Fitting an antibody Fv to an archaeal 6-pyruvoyl tetrahydrobiopterin synthase

This site posed a problem of mixed chemistry. Its helices and loops set oily side chains beside charged ones, so a binder had to cover the former without stripping water from the latter and leaving them unpartnered.

The target, an archaeal 6-pyruvoyl tetrahydrobiopterin synthase: MLLSKIIYFDAAHSLINYLGKCKNVHGHTWKVEIRIVMSKFLLNLSDTFNGILLDFTEIAKIKELFDHKCLNDVININPTAENLASIICLMVTNLMWYRFEDIIPDSPCDFYTVSVKLWESKTSLVKINEHDAKSWLGTNDYKTFMTGD

The starting Fv: VH: DVQLQESGPSLVKPSQTLSLTCSVTGDYIFSNFWSWIRKFPGNRLEYMGYVEFFFIKSYNPSLKSRISITRDTSKNQYYLDLNSVTTEDTATYYCANRSGSYWGQGTLVTVSA VL: DIVLTQSPATLSVTPGNSVSLSCRASQSVKKLLHWYQQKSHESPRLLIKAATLLMSGIPSRFSGSGSGTDFTLSINSVETEDFGMYFCQQALEDFRTFGGGTKLEIK

Here is the predicted structure of the unmutated complex.
Amino acid sequence: MLLSKIIYFDAAHSLINYLGKCKNVHGHTWKVEIRIVMSKFLLNLSDTFNGILLDFTEIAKIKELFDHKCLNDVININPTAENLASIICLMVTNLMWYRFEDIIPDSPCDFYTVSVKLWESKTSLVKINEHDAKSWLGTNDYKTFMTGD
Amino acid sequence: DVQLQESGPSLVKPSQTLSLTCSVTGDYIFSNFWSWIRKFPGNRLEYMGYVEFFFIKSYNPSLKSRISITRDTSKNQYYLDLNSVTTEDTATYYCANRSGSYWGQGTLVTVSA
Amino acid sequence: DIVLTQSPATLSVTPGNSVSLSCRASQSVKKLLHWYQQKSHESPRLLIKAATLLMSGIPSRFSGSGSGTDFTLSINSVETEDFGMYFCQQALEDFRTFGGGTKLEIK
């Protein structure tokens, strides 16, 4: 089963170029599509949850971290579209783990997959899954990239 | 390693508010569901409720409007407030994550005149 | 509210013997039932989640079974460190409840 939620937020950022120099601050309306593919194991538990496996309102509140913010004050790495998409992907992946912790065995098996599409503009898209986000950022702990609150 | 530690008063008078703090080390407060559980004299456990990141809360219906569980991410702490206590609220109070993987040591709170 | 009834209230056993502890729910909790152990002067310890899933570090002599309304915790060849209180907990509802507990004591 594929579950999808679209969120929007307005945020500014300033990018550091490859020479380490800051560019001008500019703002975007960011569009984020969060996609979650549920494994057969979790789908077989749908009766256990009366068909309510996920509350999208929890996921949609991710925008409150970023909306009406300067991203340079929210995350502690260069706020590129790639980094932001990767951080959001890991945040959702972590939230899904804690959502299902009562029924997931102590096992290395994947029970769901998360991917994110992020539009910085109408024509600029980043798509990333949780595996690639971990590789890009070097860790699955998104908290290391958030500024201190 | 994740560690939880309860702190607060050991004695509270009837009709007052019982306020407890749980300090979390080794994990980030908004990455988990954090709960309060109490154990009455006579070994009965009661799940009081939990809170997580993004405003999700669940409270024991029997505690209704008397309970509030809140958090402060800057201090990596979460809190229990239980209003209008009676002697029936005398118990050992535990903080724990919702899955039950991590528990504090517990703190005895006595409600008496 | 879902009420969990544990039986017996007290179970006396000689080490080496096997025991079964019962938890009955007032309505179906499907598989969302957890078992906790609490020894004297210790915090509760999660043994089994979702009726049958043994937690890491818990000895294999512990096992869980059941679904719906009837659940069993089994301890094969009880050891002296196993004595204490055992609680079931339902996690079906947003709000959770515990059973009244079974005390496992030396005979």
């Amino acid at each position: 089963m594929l579950l999808s939620k679209i969120i929007y937020f307005d945020a500014a950022h300033s990018l550091i170029n490859y020479l380490g120099k800051c560019k001008n601050v500019h703002g975007h309306t960011w569009k984020v599509e969060i996609r979650i593919v549920m494994s057969k194991f979790l789908l077989n538990l749908s009766d256990t949850f009366n068909g309510i496996l996920l509350d999208f309102t929890e996921i949609a509140k991710i925008k409150e971290l970023f909306d009406h913010k300067c991203l340079n004050d929210v995350i502690n790495i260069n706020p590129t579209a790639e980094n932001l998409a990767s951080i959001i992907c890991l945040m959702v992946t972590n939230l899904m783990w804690y959502r299902f912790e009562d029924i997931i065995p102590d096992s290395p098996c994947d029970f769901y997959t998360v991917s994110v599409k992020l539009w910085e503009s109408k024509t600029s898209l980043v798509k990333i899954n949780e595996h690639d986000a971990k590789s890009w950022l070097g860790t699955n702990d998104y908290k290391t990239f958030m500024t201190g609150d | 390693d994740v560690q939880l530690q309860e702190s607060g008063p050991s004695l509270v008078k009837p009709s007052q508010t019982l306020s407890l703090t749980c300090s979390v080390t080794g994990d980030y407060i908004f990455s988990n569901f954090w709960s309060w559980i109490r154990k009455f004299p006579g070994n009965r456990l009661e799940y009081m409720g939990y809170v997580e990141f993004f405003f999700i809360k669940s409270y024991n219906p029997s505690l209704k409007s008397r309970i509030s569980i809140t958090r402060d991410t800057s201090k990596n702490q979460y809190y229990l407030d239980l209003n209008s206590v009676t002697t029936e609220d005398t118990a050992t109070y535990y903080c724990a994550n919702r899955s039950g993987s991590y528990w504090g040591q517990g703190t005895l709170v006595t409600v008496s005149a | 509210d879902i009420v969990l009834t544990q039986s017996p209230a007290t179970l006396s056993v000689t080490p080496g013997n096997s025991v079964s502890l019962s938890c009955r729910a007032s309505q179906s909790v499907k598989k969302l039932l957890h078992w906790y152990q609490q020894k004297s002067h210790e915090s509760p310890r999660l043994l089994i989640k979702a009726a049958t899933l043994l937690m890491s570090g818990i000895p294999s002599r512990f096992s869980g079974s059941g679904s719906g309304t009837d659940f069993t915790l089994s301890i094969n060849s009880v050891e002296t460190e196993d004595f204490g209180m055992y609680f079931c907990q339902q996690a079906l509802e947003d709000f959770r409840t515990f059973g009244g507990g079974t005390k496992l004591e030396i005979k």

Every structure and binding outcome here was computed, and none was measured. HC and LC mark the binder's heavy and light chains, each numbered sequentially, and unprefixed residues belong to the target. Each design was built on, and compared with, the best so far, called the working design.

1. We began with HC Y28F + HC S31G + HC F54A. HC Y28 had touched K143, the backbone of HC S31 had hydrogen-bonded to Y98, and HC F54 had rested against K61, I62, L65 and L95. The predicted effect was neutral, and the starting Fv stayed. HC G31 made a backbone hydrogen bond to N94, while the other two lost steady contact. The contacts did not explain why this cost so little.

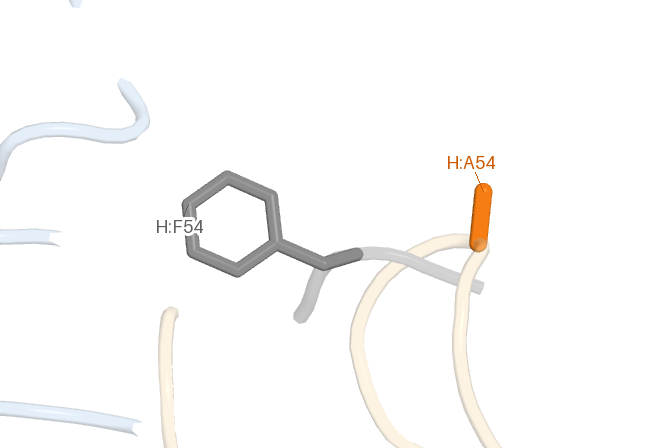
HC F54A, with no target residue near enough to draw; close-ups show old side chains in gray, new ones in orange and target residues in blue. Each close-up shows one of several predicted models, with close polar atoms joined by dashes; the text goes by what most predictions agree on, which may be fewer bonds.

2. Next came HC R98I + LC L92F. HC R98 had formed a salt bridge with E101 and a hydrogen bond to the Y98 backbone, while LC L92 had grazed T48. The design underperformed in silico and gave no reliable pose. Isoleucine could supply neither of arginine's bonds, a plausible cause.

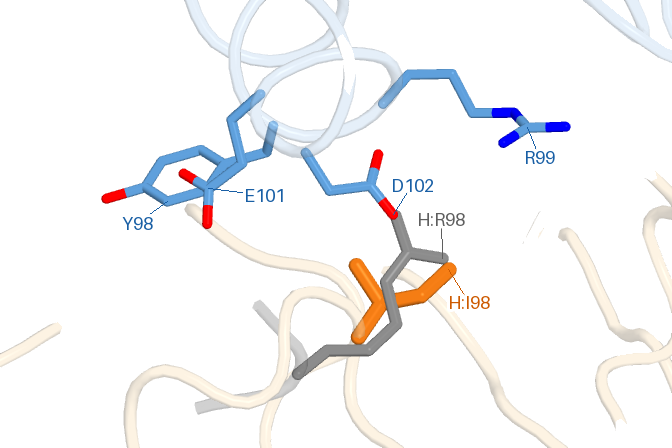
HC R98I beside Y98, R99, E101 and D102.

3. HC Y28S + LC L92Y replaced residues that had touched K143 and brushed T48, respectively. The predicted effect was positive, and this became the working design. HC S28 held no steady contact, and LC Y92 only skimmed T48 and N50. Elsewhere, HC F33 gained W97 and HC Y50 packed against and hydrogen-bonded to Y98, though LC S56 lost its backbone bond to D106. The benefit may have been indirect.

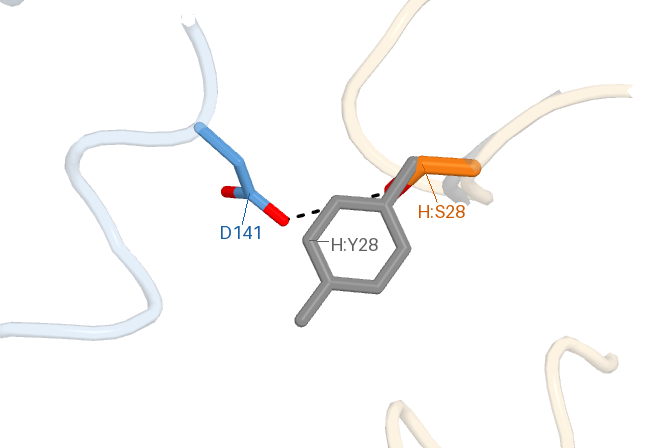
HC Y28S near D141.

4. In HC F53Q + LC L32H, the phenylalanine had covered N94, L95 and Y98, and the leucine T48 and I103. The design underperformed badly in silico, with no trustworthy pose. Both mutations put polar groups against partly oily surfaces, but their effects could not be separated.

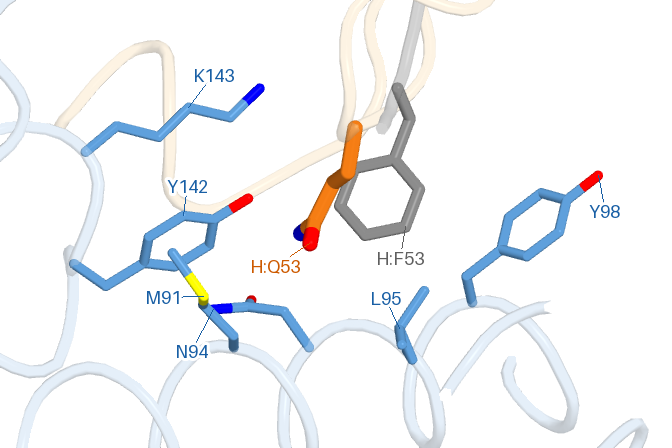
HC F53Q among M91, N94, L95, Y98, Y142 and K143.

5. HC E52Q + HC R98V + LC L53F followed. HC E52 had grazed K143, HC R98 had held Y98 and paired with both E101 and D102, and LC L53 had lain against I104 and P105. The predicted effect was strongly negative, and the pose was unresolved. Again, losing the arginine probably deprived the acids of a partner.

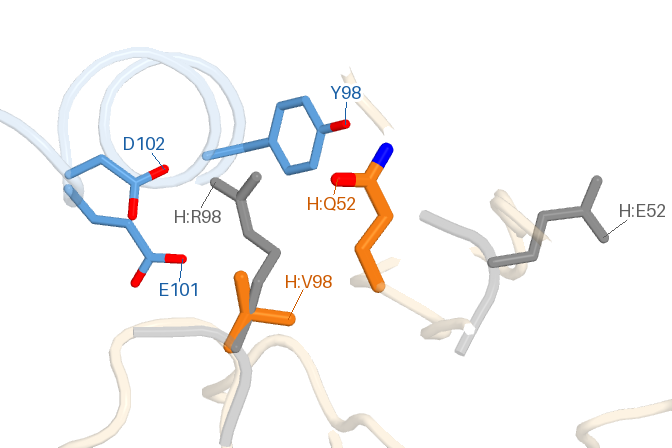
HC R98V and HC E52Q with Y98, E101 and D102.

6. LC K30R + LC K49Y + LC S56G altered three hydrogen-bonding residues. LC K30 had bonded to the D47 backbone, LC K49 to the backbone of E101 and I104, and LC S56 to D106. In silico, the design fell far short, without a dependable pose. Tyrosine may have been a poor substitute for a flexible lysine reaching two backbone carbonyls, though no mutation was isolated.

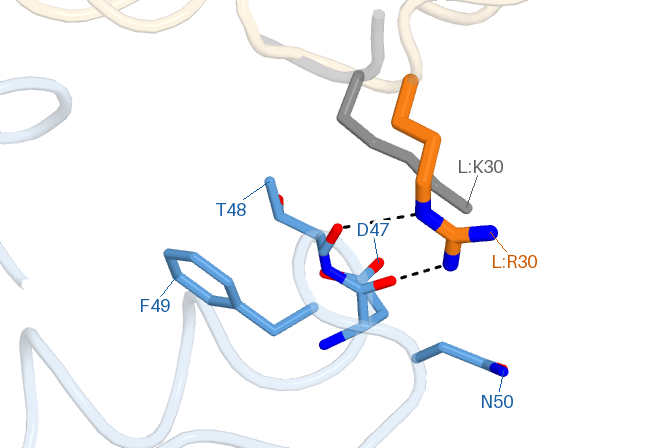
LC K30R beside D47, T48, F49 and N50.

7. Before HC F33N + LC R96I, the ring had spanned W97, Y98 and E101, and the arginine had formed a salt bridge with D102. The predicted effect was sharply negative, and no credible pose emerged. Losing either the aromatic packing or the charge pair could have been responsible.

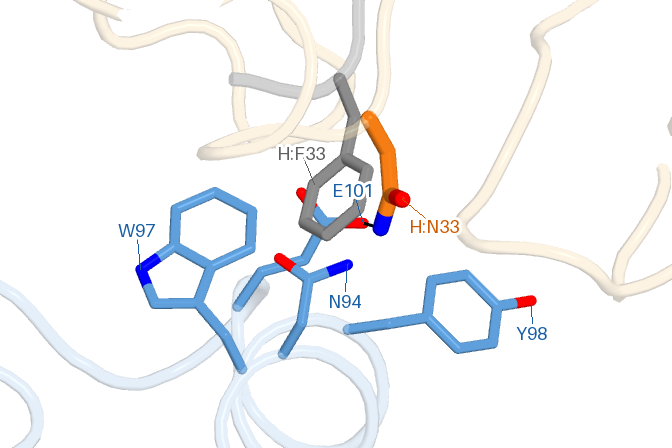
HC F33N with N94, W97, Y98 and E101.

8. HC F53L + LC L32F + LC A91H changed residues lying, in turn, against N94, L95 and Y98, against T48 and I103, and against D102. This design greatly underperformed in silico and could not be placed reliably. The two larger LC side chains may have crowded the loop carrying D102 and I103.

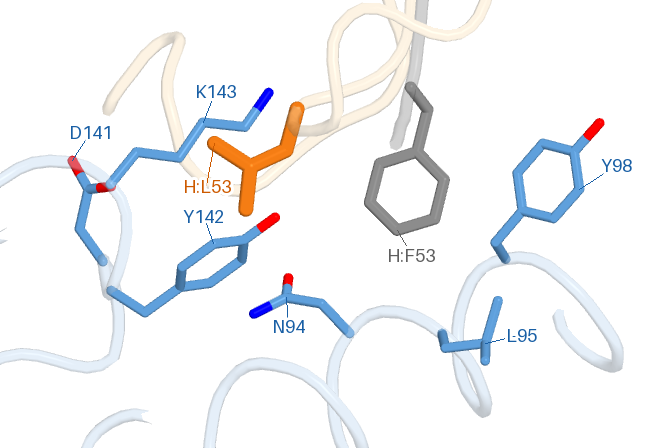
HC F53L near N94, L95, Y98, D141, Y142 and K143.

9. With HC I56Y + LC S56D, an isoleucine on Y98 and a serine bonded to D106 were exchanged. The predicted effect was heavily negative. The pose shifted, HC Y56 had no steady partner, and HC F33 lost W97 and E101. LC D56 hydrogen-bonded to D106 and S107, but its charge sat close to that of D106, probably causing repulsion.

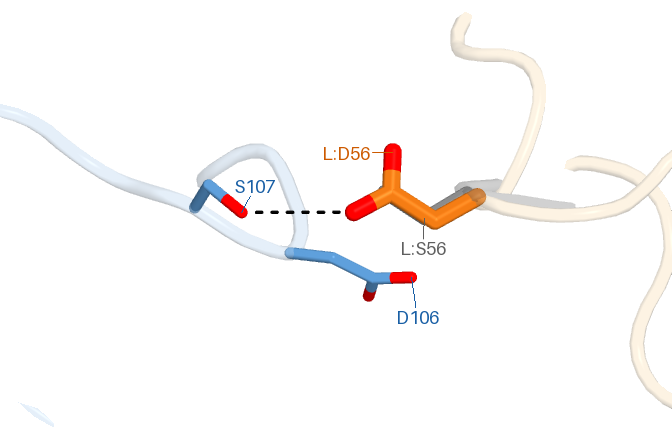
LC S56D beside D106 and S107.

10. In HC I56Y + HC S58A + LC T52S, only the isoleucine, on Y98, had held a steady contact. The design underperformed in silico. None of the new residues engaged the target, and HC F33 again lost W97 and E101. That repetition suggested that tyrosine at HC 56 disturbed the nearby packing.

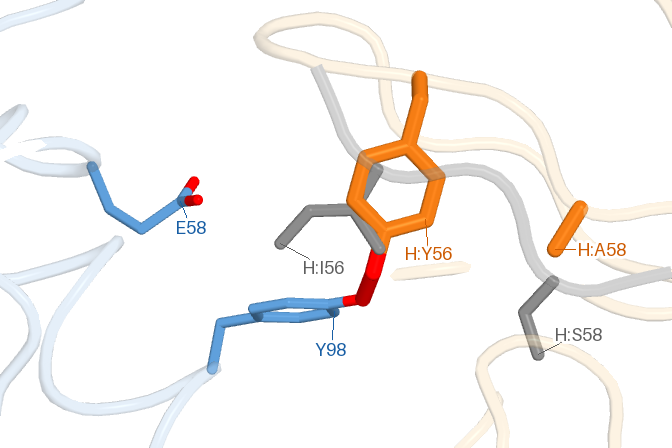
HC I56Y and HC S58A with E58 and Y98.

11. HC S28Y + HC Y50L + LC L53F restored one tyrosine at an idle position, removed another bonded to Y98, and enlarged the leucine on I104 and P105. It outperformed the working design in silico and replaced it. LC F53 reached F41, I103 and P105, while HC Y28 and HC L50 only brushed N140 and Y98, respectively. HC F53 gained Y142 and HC F54 gained L95, so broader hydrophobic coverage may have helped.

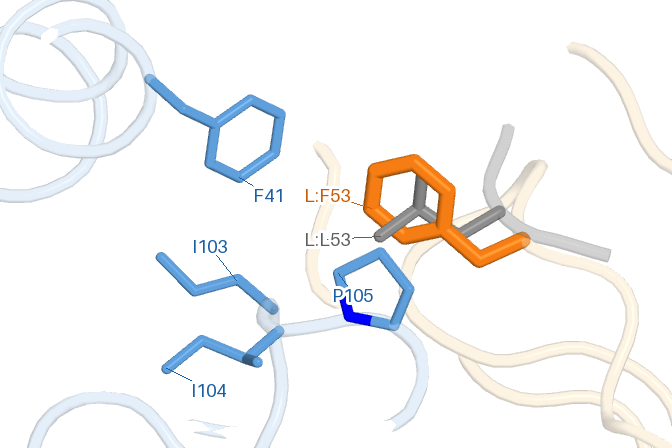
LC L53F against F41, I103, I104 and P105.

12. Then came HC S31N + HC I56F + LC F53Q. The serine had bonded to W97, the isoleucine had touched Y98, and the phenylalanine had covered F41, I103 and P105. The predicted effect was positive, so all three were carried forward. HC N31 hydrogen-bonded to N140, and LC Q53 to the I103 backbone. HC F56 packed against E58, L95 and Y98. Lacking tyrosine's hydroxyl, it was perhaps easier to bury, though the credit was shared.

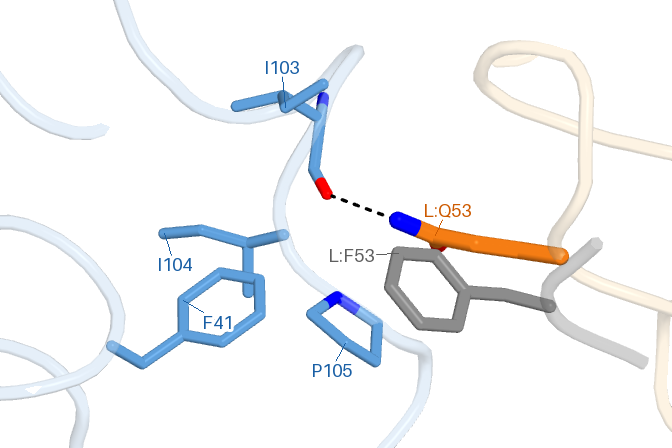
LC F53Q with F41, I103, I104 and P105.

13. HC F30W + HC F55I + LC Q53L replaced a ring on N140 and D141, a ring on K61 and L65, and the glutamine bonded to I103. The computed result was essentially unchanged, and the working design stayed. HC W30 hydrogen-bonded to N140, HC I55 touched E58 and K61, and LC L53 kept only P105. Gains and losses may have cancelled.

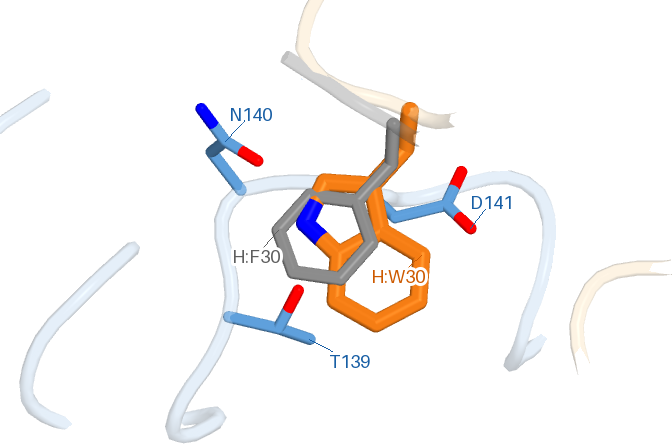
HC F30W beside T139, N140 and D141.

14. In HC F33L + LC L32H + LC A50K, the old residues had touched, in turn, W97, Y98 and E101; T48, D102 and I103; and I103 alone. The design underperformed severely in silico, with no reliable pose. Polar groups beside I103, or the missing HC ring, could have explained it.

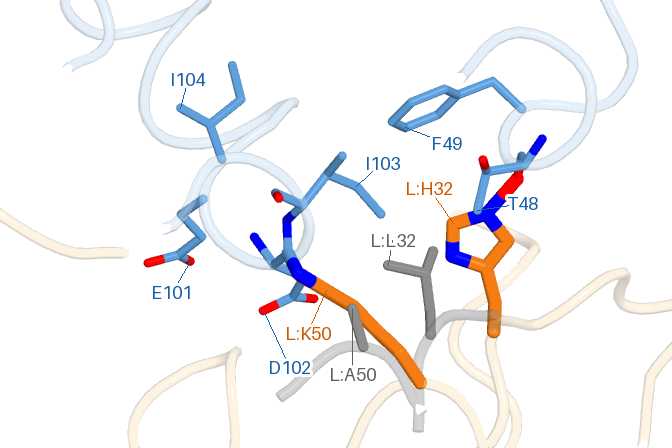
LC L32H and LC A50K near T48, F49, E101, D102, I103 and I104.

15. HC F30W + HC F55I revisited the rings on N140 and D141 and on K61 and L65, leaving LC Q53 in place. The predicted effect was strongly negative. HC W30 lacked steady contact, HC I55 kept only K61, and HC F54 lost M91. Comparison with design 13 hinted that LC Q53L had compensated, though the contacts did not show how.

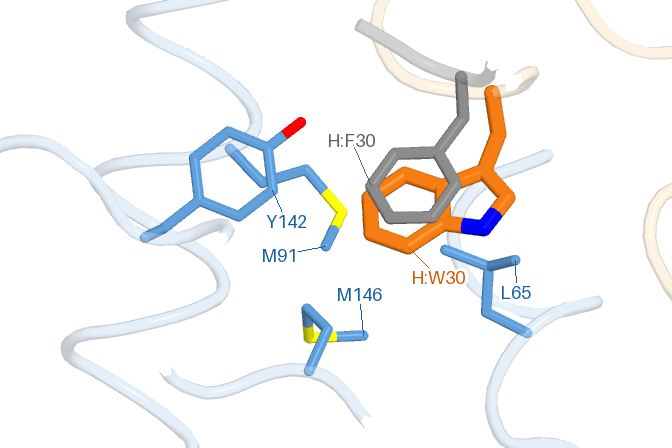
HC F30W with L65, M91, Y142 and M146.

16. HC F53Q + LC Q53L removed the ring on N94, L95, Y98 and Y142, along with the glutamine bonded to I103. The predicted effect was neutral, and neither mutation was kept. HC Q53 hydrogen-bonded to K143, and HC F55 gained I62 and L95, perhaps making up for lost packing. This tolerance cast suspicion on LC L32H in design 4, although the backgrounds differed.

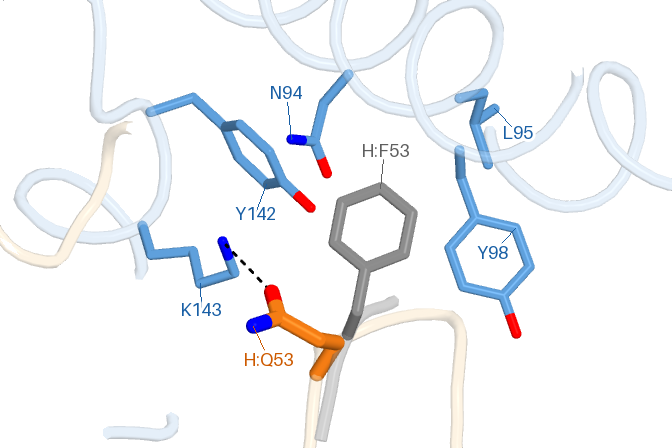
HC F53Q among N94, L95, Y98, Y142 and K143.

The best overall was design 12: VH: DVQLQESGPSLVKPSQTLSLTCSVTGDYIFNNFWSWIRKFPGNRLEYMGLVEFFFFKSYNPSLKSRISITRDTSKNQYYLDLNSVTTEDTATYYCANRSGSYWGQGTLVTVSA VL: DIVLTQSPATLSVTPGNSVSLSCRASQSVKKLLHWYQQKSHESPRLLIKAATQLMSGIPSRFSGSGSGTDFTLSINSVETEDFGMYFCQQAYEDFRTFGGGTKLEIK

It retained HC S31N + HC Y50L + HC I56F + LC L53Q + LC L92Y. It far outperformed the starting Fv in silico, although its predicted interface was only moderately certain.

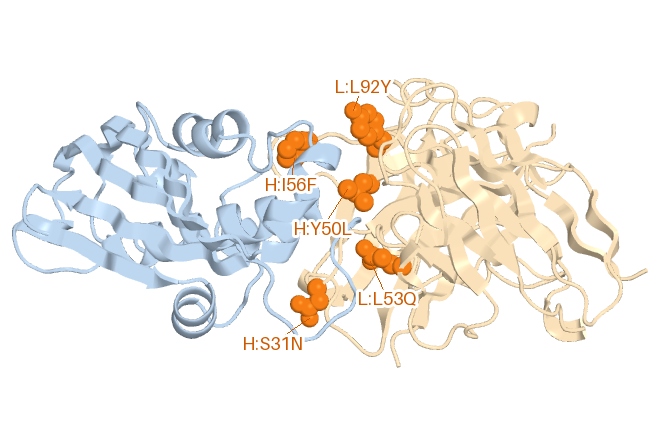
The final complex, with the target pale blue, the binder pale orange and side chains that differ from the start as orange spheres.

What did this target want? On its helices, the predictions favored broad hydrophobic cover: HC F33 over W97 and Y98, and phenylalanines at HC 53 to 56 across I62, L65, M91, L95 and Y98, with some tolerance at HC 53 and 54. At E101 and D102 they favored positive partners, HC R98 and LC R96, with LC K49 bonding to the neighboring backbone. Around D102 and I103 they favored compact, nonpolar LC L32, LC A50 and LC A91, while HC N31 and LC Q53 supplied hydrogen bonds at the edges.

The predictions disfavored removing those arginines or HC F33, putting rings at LC 32, using tyrosine at HC 56, and placing an acid beside D106. Because mutations always came in groups, each preference remained an inference.